# Fitting a minibinder to a MOSC domain

A tryptophan stands out from a helix on our target, a MOSC domain-containing protein from an unclassified Pseudoalteromonas. Nearby lie a phenylalanine on another helix and a long loop carrying histidine, leucine and proline. Facing them is a 72-residue minibinder with two helices and an acidic tail.

Target sequence: MAVLCAIGFKHLKGGPIFEADKAKVTKAEGVNLGLPRKPSNRQVTILSLEQWLEACSALNITLPWFTRRANLLVSGIEFNAGHIGKVINIGDLQLLVTGETEPCYKMDWVHPGLSAALNCYFRAGVTCKVINNANIEVGNAMHITEQLSLF

Starting binder: MTEEELKEIAEETLKNIWLTELSLQIFAKDMDMSPEDRAALYEIIEDVEILYEKFLAIVEKYFGNEGDDDED

Here is the predicted structure of the unmutated complex.
Amino acid sequence: MAVLCAIGFKHLKGGPIFEADKAKVTKAEGVNLGLPRKPSNRQVTILSLEQWLEACSALNITLPWFTRRANLLVSGIEFNAGHIGKVINIGDLQLLVTGETEPCYKMDWVHPGLSAALNCYFRAGVTCKVINNANIEVGNAMHITEQLSLF
Amino acid sequence: MTEEELKEIAEETLKNIWLTELSLQIFAKDMDMSPEDRAALYEIIEDVEILYEKFLAIVEKYFGNEGDDDED
Repeated sequence: MAVLCAIGFKHLKGGPIFEADKAKVTKAEGVNLGLPRKPSNRQVTILSLEQWLEACSALNITLPWFTRRANLLVSGIEFNAGHIGKVINIGDLQLLVTGETEPCYKMDWVHPGLSAALNCYFRAGVTCKVINNANIEVGNAMHITEQLSLF
Repeated sequence: MTEEELKEIAEETLKNIWLTELSLQIFAKDMDMSPEDRAALYEIIEDVEILYEKFLAIVEKYFGNEGDDDED
């Protein structure tokens, strides 16, 4: 069963990640708790806990999920290329999967080889665009459906 | 000291500041502390980010910019 495990946001570009138990997500601003993100193919990023752990395991390290600075952490799913173009549903929120997240070179500052370990198998997560305005809460069920052409 | 050696010092300094911020954030999340102390620590972390951004601006003025805006 796939579920929303954490919601991350920041007040400053590049700044620390804060966590919230719930958030409003809008087409205009993405995760609407701090620094807004205008509509784009990378408006909201989602990290799979299992795939984050795979990258860390490949290097025999342990690091917290927010090292990647993603907006949402989910468990119970592993992303792949077949998910691109589909819709992630978290509670009432719908997100269009637009691609694989490319990790920043700064991951190698954290540990040599971390960027490369993340830059395959969707371990760095997926990029999304917000389809509708909705509220989400940690613990919301998550599932993936086909894109509805009316959005 | 050469310009290249100074650039290397600047880049290493930025890296150390960025890693310090991450370490402080891990500490702030995992340490059992009062809500007041946690809030104060997060203010410190934000000051470190501001320090990073200010020094980065100086470094970029003298050595150029390398597209840091894409990181999540």

Every structure and binding change here is computed by a model, not measured.

At the outset, the binder's first helix runs past target W109, V110 and F66, while its second follows the target loop from L12 to F18. Each design mutates the baseline, the best binder so far, and its mutations carry forward only if the prediction improves.

## L22N and E49D

Do L22N and E49D make a stronger binder, a weaker one, or no change? Weaker, the model predicts. Binder L22, in the first helix, rests against target T67 and V110, and E49, in the second, lies along target L12, G14 and G15. The variant cannot be placed reliably. A polar asparagine plausibly suits the greasy V110 less than leucine does.

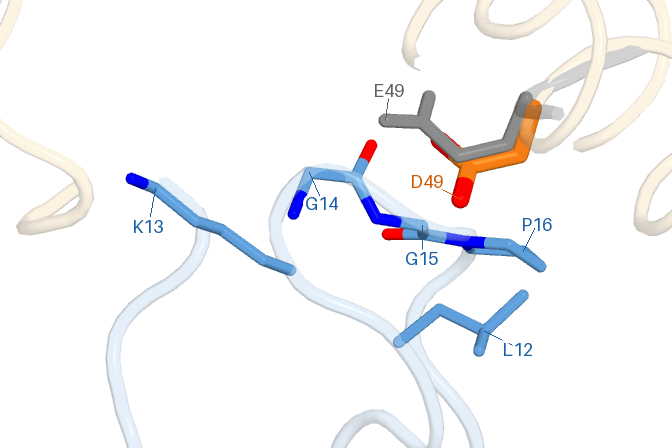
E49D beside target L12, G14 and G15, with the old side chain gray, the new one orange and target residues blue. These views use one predicted model apiece and draw its polar contacts as dashes; the text goes by what most predictions agree on, which may be fewer bonds.

## L14F and E46D

True or false: L14F and E46D cost the binder some binding. True, by prediction. Binder L14 only grazes target W109, while E46 leans on target L12 and F18. No dependable pose emerges. Aspartate may bring its charge too near those nonpolar residues, or the bulkier phenylalanine may fit poorly.

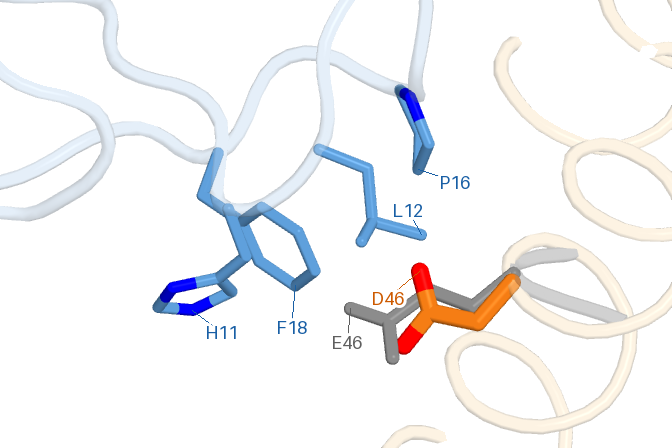
E46D, laid onto the earlier design's pose, near target L12 and F18.

## L19Y, I26L, Y52A and D68N

What's the likely effect of these four mutations? A large predicted loss, with no trustworthy pose. In the baseline, binder L19 meets target W109 and V110, I26 meets target P64 and F66, and Y52 hydrogen-bonds to target K106. The tail's D68 has no steady partner. Alanine cannot make tyrosine's bond, and the two reshaped hydrophobic side chains may also contribute.

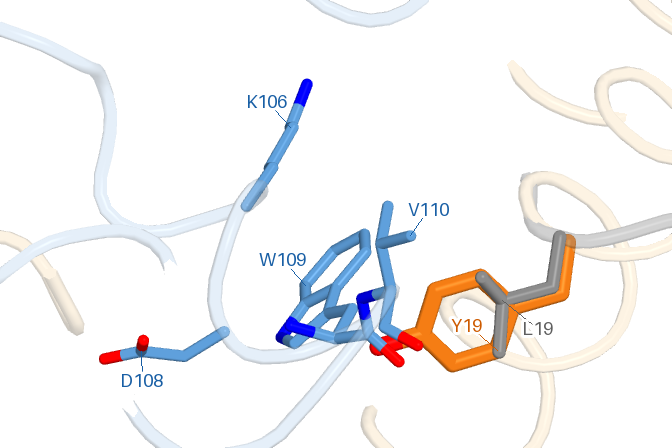
L19Y, laid onto the earlier design's pose, beside target W109 and V110.

## Q25E and E71A

Which way do Q25E and E71A shift affinity? Neither way; predicted affinity is about unchanged. Binder E25 keeps glutamine's hydrogen bond to the target I17 backbone and adds a salt bridge to target R69. In the tail, A71 gains a backbone bond to target R68. However, binder W18 leaves target R69 and D72 leaves target T45, so gains and losses may cancel. The baseline stays.

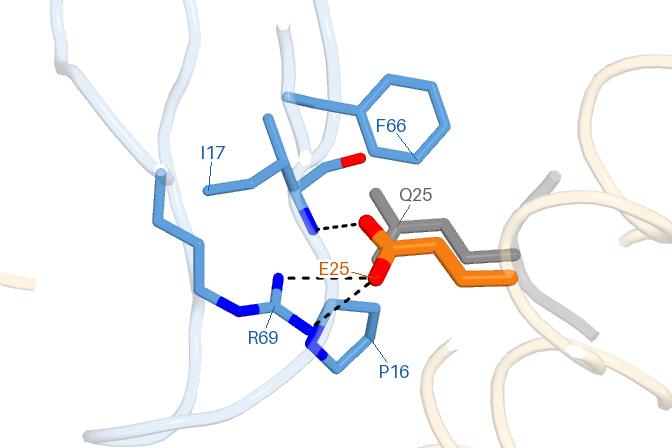
Q25E among target P16, I17, F66 and R69.

## W18F, A28Y and E46L

Say we engineer in W18F, A28Y and E46L: gain, loss, or no real change? A predicted gain, and all three enter the baseline. The smaller ring at binder position 18 keeps tryptophan's contacts with target R69, K106, W109 and V110. Binder Y28 just reaches target F18. Binder L46 sits against target H11 and F18, where leucine plausibly suits the rings better than a charged glutamate, though no mutation is tested alone.

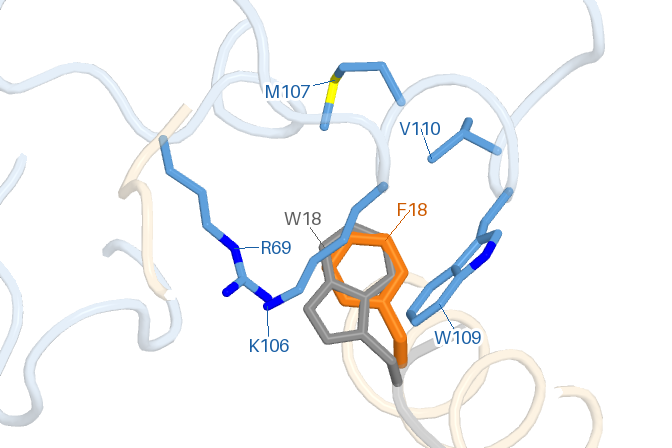
W18F against target R69, K106, W109 and V110.

## L14I, L19A, L22V and Y52R

How does binding shift if the binder takes on these four? It is predicted to weaken sharply, and the pose becomes uncertain. Binder L19 and L22 both touch target V110, with L22 also reaching target F66 and T67. Binder Y52 now rests on target W109, which L14 brushes. Shrinking two leucines probably hollows out this hydrophobic contact, and valine and isoleucine are also poorer helix formers.

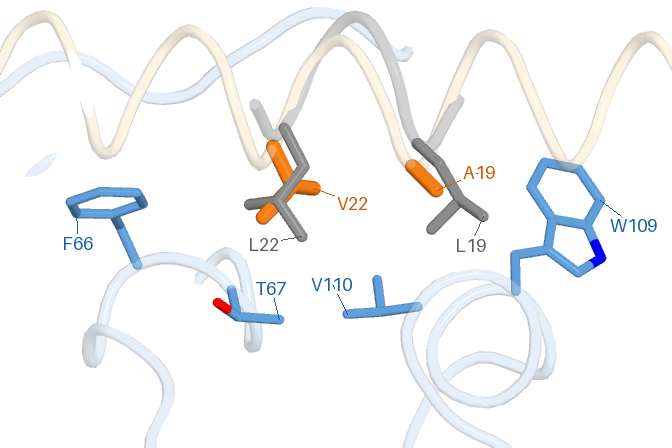
L22V and L19A facing target F66, T67, W109 and V110.

## Q25V, Y52I and D70E

Stronger, weaker or unchanged with Q25V, Y52I and D70E? Weaker in the model. Binder V25 still touches target F66 but loses target P16, and its side chain cannot hydrogen-bond to the target I17 backbone. Binder I52 gives up target W109, and the tail's E70 loses aspartate's salt bridge to target R42. Any of these could account for the drop.

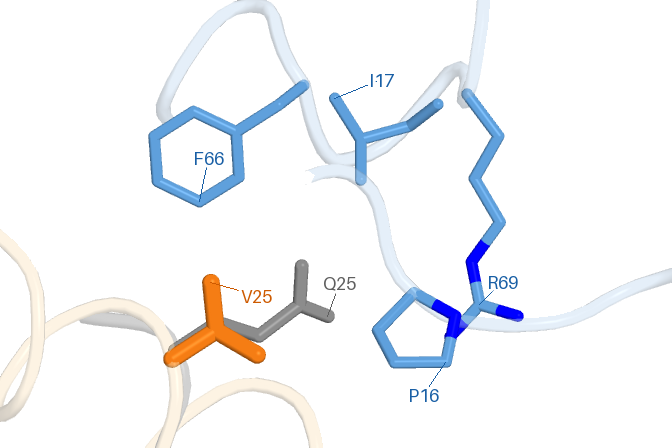
Q25V near target P16, I17 and F66.

## F18L, E21N, E49D and D70E

True or false: this set costs binding. True, and the predicted loss is large, with no reliable pose. Leucine replaces the binder ring lying against target K106, W109 and V110, and neutral N21 cannot keep glutamate's salt bridge to target R69. Binder position 49 shortens beside the target loop, while position 70 lengthens beside target R42. Losing both ring and charge may be too much for the first helix.

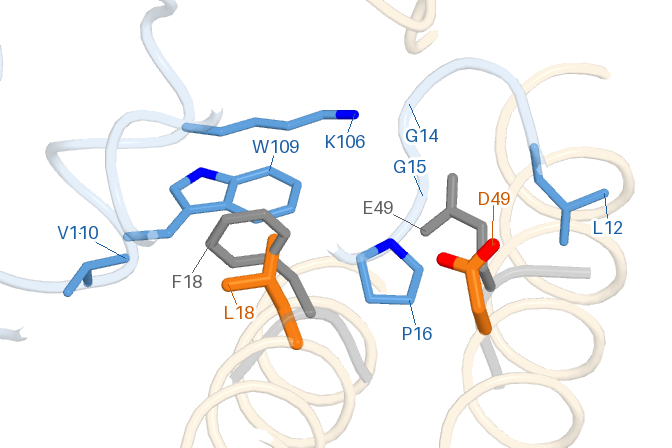
E49D and F18L with target L12, G15, P16, K106, W109 and V110.

## K29N, P35K, Y42K and E53K

What should we expect from K29N, P35K, Y42K and E53K? A predicted gain, making this the new baseline. Binder K42 preserves tyrosine's hydrogen bond to target H11 and its contact with target F18, as befits a long carbon chain with a polar tip. Binder K53 adds a bond to the target K13 backbone, a possible source of the gain. Binder N29 stays on target F66 but gives up a salt bridge to target E19, and K35 has no steady contact.

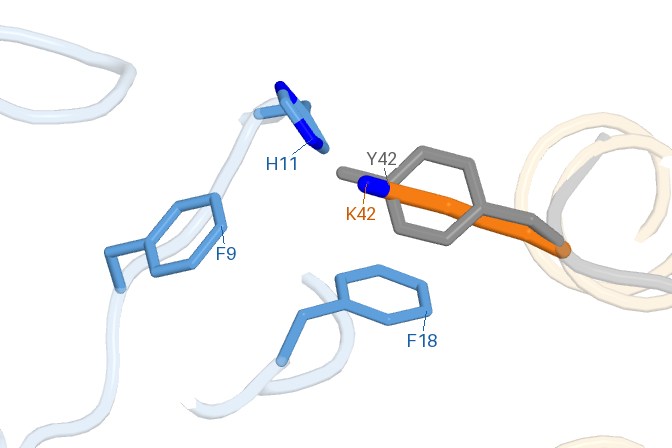
Y42K beside target F9, H11 and F18.

## I26N and K42I

In which direction do I26N and K42I move affinity? Downward, by the model's estimate. Binder N26 barely reaches target P64 and F66, nonpolar residues that isoleucine sat firmly against. Binder I42 keeps target F18 but loses target H11, hydrogen bond included. Each swap appears to put the wrong polarity in its spot.

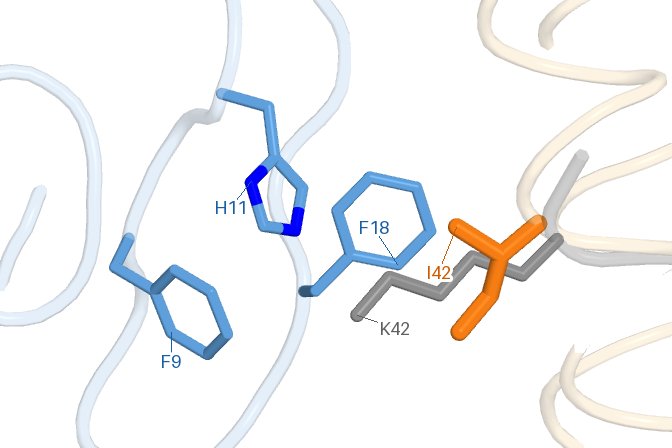
K42I near target F9, H11 and F18.

## L19F, K42L, K53Y and D70T

Suppose we build in these four: gain, loss, or neither? A large computed loss, and the binder finds no convincing placement. The mutations replace the binder lysines that bond to target H11 and K13, put a bulky ring where binder L19 meets target V110, and remove a tail charge beside target K13. Leucine, like isoleucine, offers H11 no side-chain hydrogen bond, which may be part of the cost.

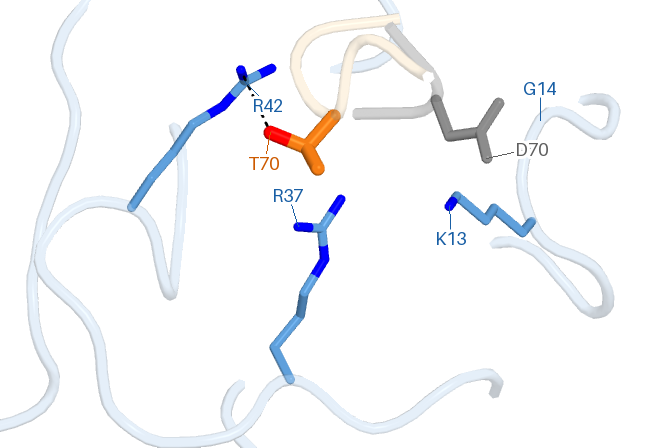
D70T with target K13, G14, R37 and R42.

## E21L, I26E, E49V and D68Y

How does binding respond to this combination? It is expected to weaken greatly, and the pose is unresolved. Binder L21 cannot form a salt bridge with target R69, and E26 brings a charge to the spot facing target P64 and F66, probably a poor match. Binder V49 has less reach toward target L12 and P16, while D68 had only skimmed target Y105.

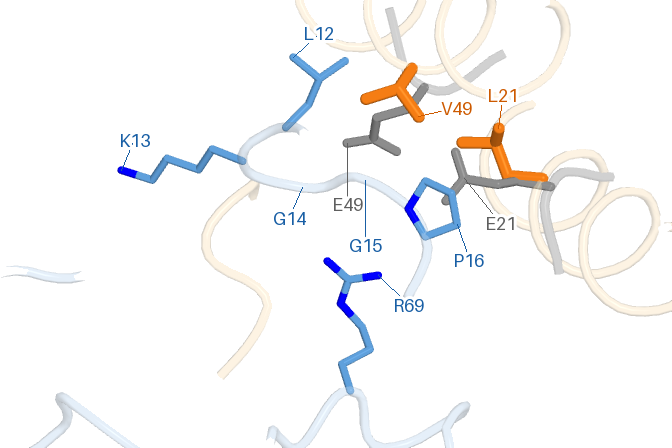
E49V and E21L around target L12, G15, P16 and R69.

## E11R, E49D and G67F

Which bin fits E11R, E49D and G67F: stronger, weaker or no change? No real change is predicted, so the baseline holds. Binder D49 keeps target L12 and P16 but loses target G15. Binder R11 and the tail's F67 make glancing new contacts with target W109 and Y105, respectively. E49D looks tolerable here, which casts suspicion on its companion mutations in the earlier losses.

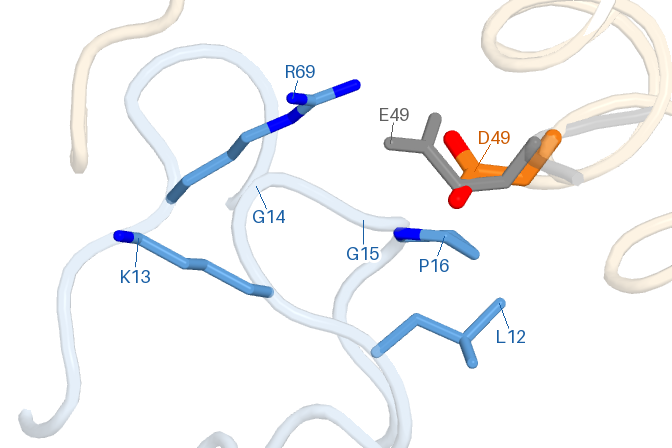
E49D along target L12, G15 and P16.

## K42W and D68L

True or false: K42W and D68L reduce binding. True in the model. Binder W42 still touches target H11 and F18 but lacks lysine's hydrogen bond. Binder L68 settles onto target Y105 with a backbone bond, while D72 trades salt bridges with target R42 and R68 for one with K10. Bulk may be no substitute for the H11 bond, though the tail's rearrangement clouds that reading.

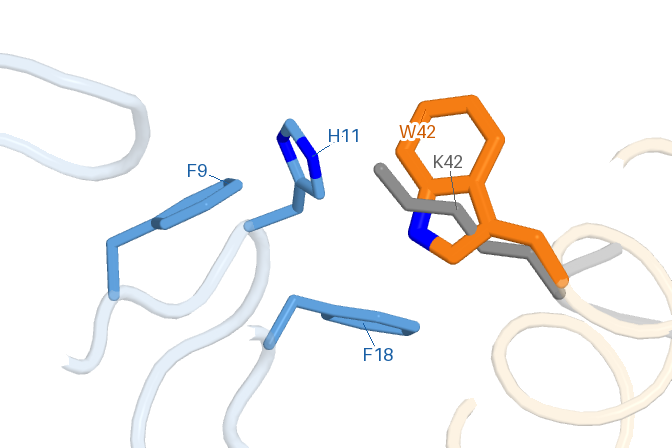
K42W beside target F9, H11 and F18.

## I45A and G67F

What's the likely effect of I45A and G67F? A predicted gain, and both join the baseline. Binder A45 keeps target P16 but releases target F18, and F67 makes a backbone hydrogen bond to target Y105. Binder N29 now bonds to the backbone of target I17 and E19, although binder E21 loses its salt bridge to target R69. Alanine favors helices and may let the target loop sit closer. G67F also appeared in a neutral design, so I45A is the tempting explanation, but it is not isolated.

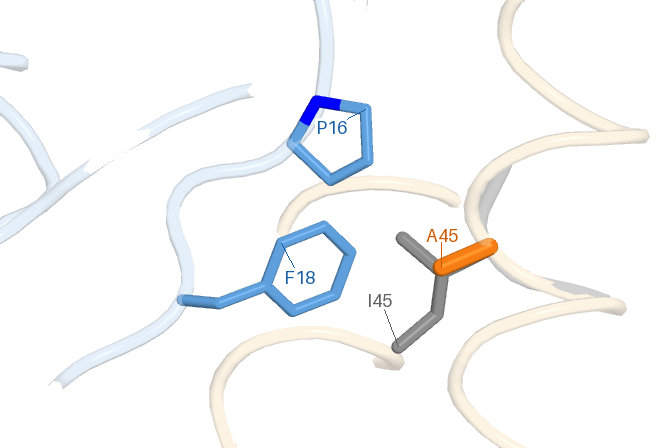
I45A next to target P16 and F18.

## L14I, L22V, Y28M and D72Q

Does this set push affinity up, down or nowhere? Steeply down, the model predicts. Binder V22 loses target F66 and T67 and hardly reaches V110. The terminal Q72 forfeits aspartate's salt bridges to target K10 and R69, though binder D70 takes them over. Binder I14 still grazes target W109, and M28 still meets target F18. That leaves the shortened side chain at 22 as the likeliest cause.

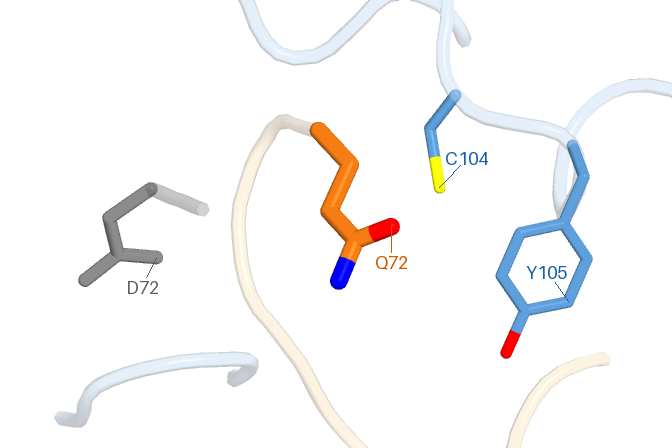
D72Q near target C104 and Y105, with the old binder laid onto the new pose.

## E11D, F18L, E21S and Y28L

Say we introduce these four: gain, loss, or no real change? A large predicted loss, without a credible pose. The first helix gives up its ring against target K106, W109 and V110, and another against target F18. Serine shortens the binder side chain lying along target G15 and P16, while binder E11 had only brushed target W109. Both designs containing F18L fare badly, hinting that an aromatic matters there.

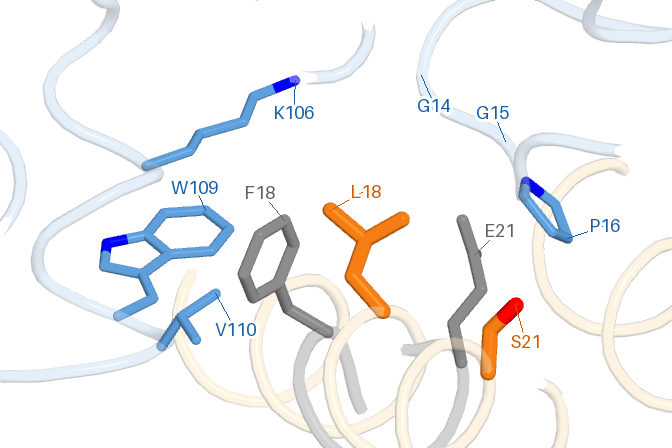
F18L and E21S facing target G15, P16, K106, W109 and V110.

## The best design

The best binder carries W18F, A28Y, K29N, P35K, Y42K, I45A, E46L, E53K and G67F. It is predicted to bind far better than the start, with a confidently modelled interface.

Final sequence: MTEEELKEIAEETLKNIFLTELSLQIFYNDMDMSKEDRAALKEIALDVEILYKKFLAIVEKYFGNEFDDDED

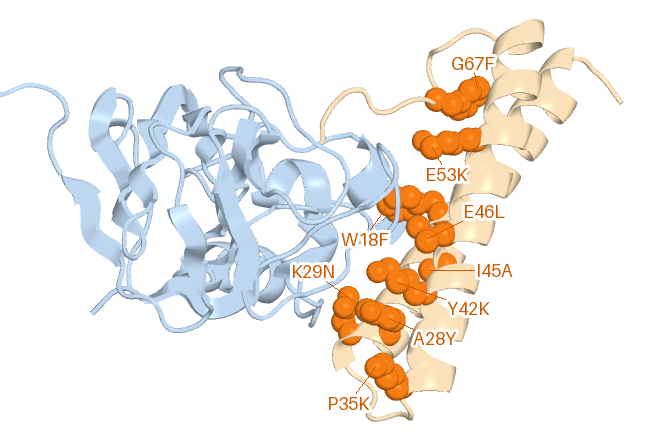
The final complex, with the target pale blue, the binder pale orange and changed side chains as orange spheres.

## What this target wants

The predictions favor a hydrophobic face on the binder's first helix: an aromatic at 18 against target W109 and V110, leucines at 19 and 22 beside V110, and isoleucine at 26 against target P64 and F66. Tyrosine at binder position 52 completes the contact with target W109 and K106.

Along the target loop, they favor hydrogen bonders at binder positions 25, 29 and 53 for the exposed backbone, and one at 42 for target H11. A small residue at 45 and leucine at 46 fit alongside target P16 and F18. The acidic tail finds basic partners, but these change from design to design.

Since mutations always come in groups, these preferences are inferences. The predictions argue against shrinking binder L22, losing the ring at 18 or 52, making 26 polar, or giving up the hydrogen bond at 42.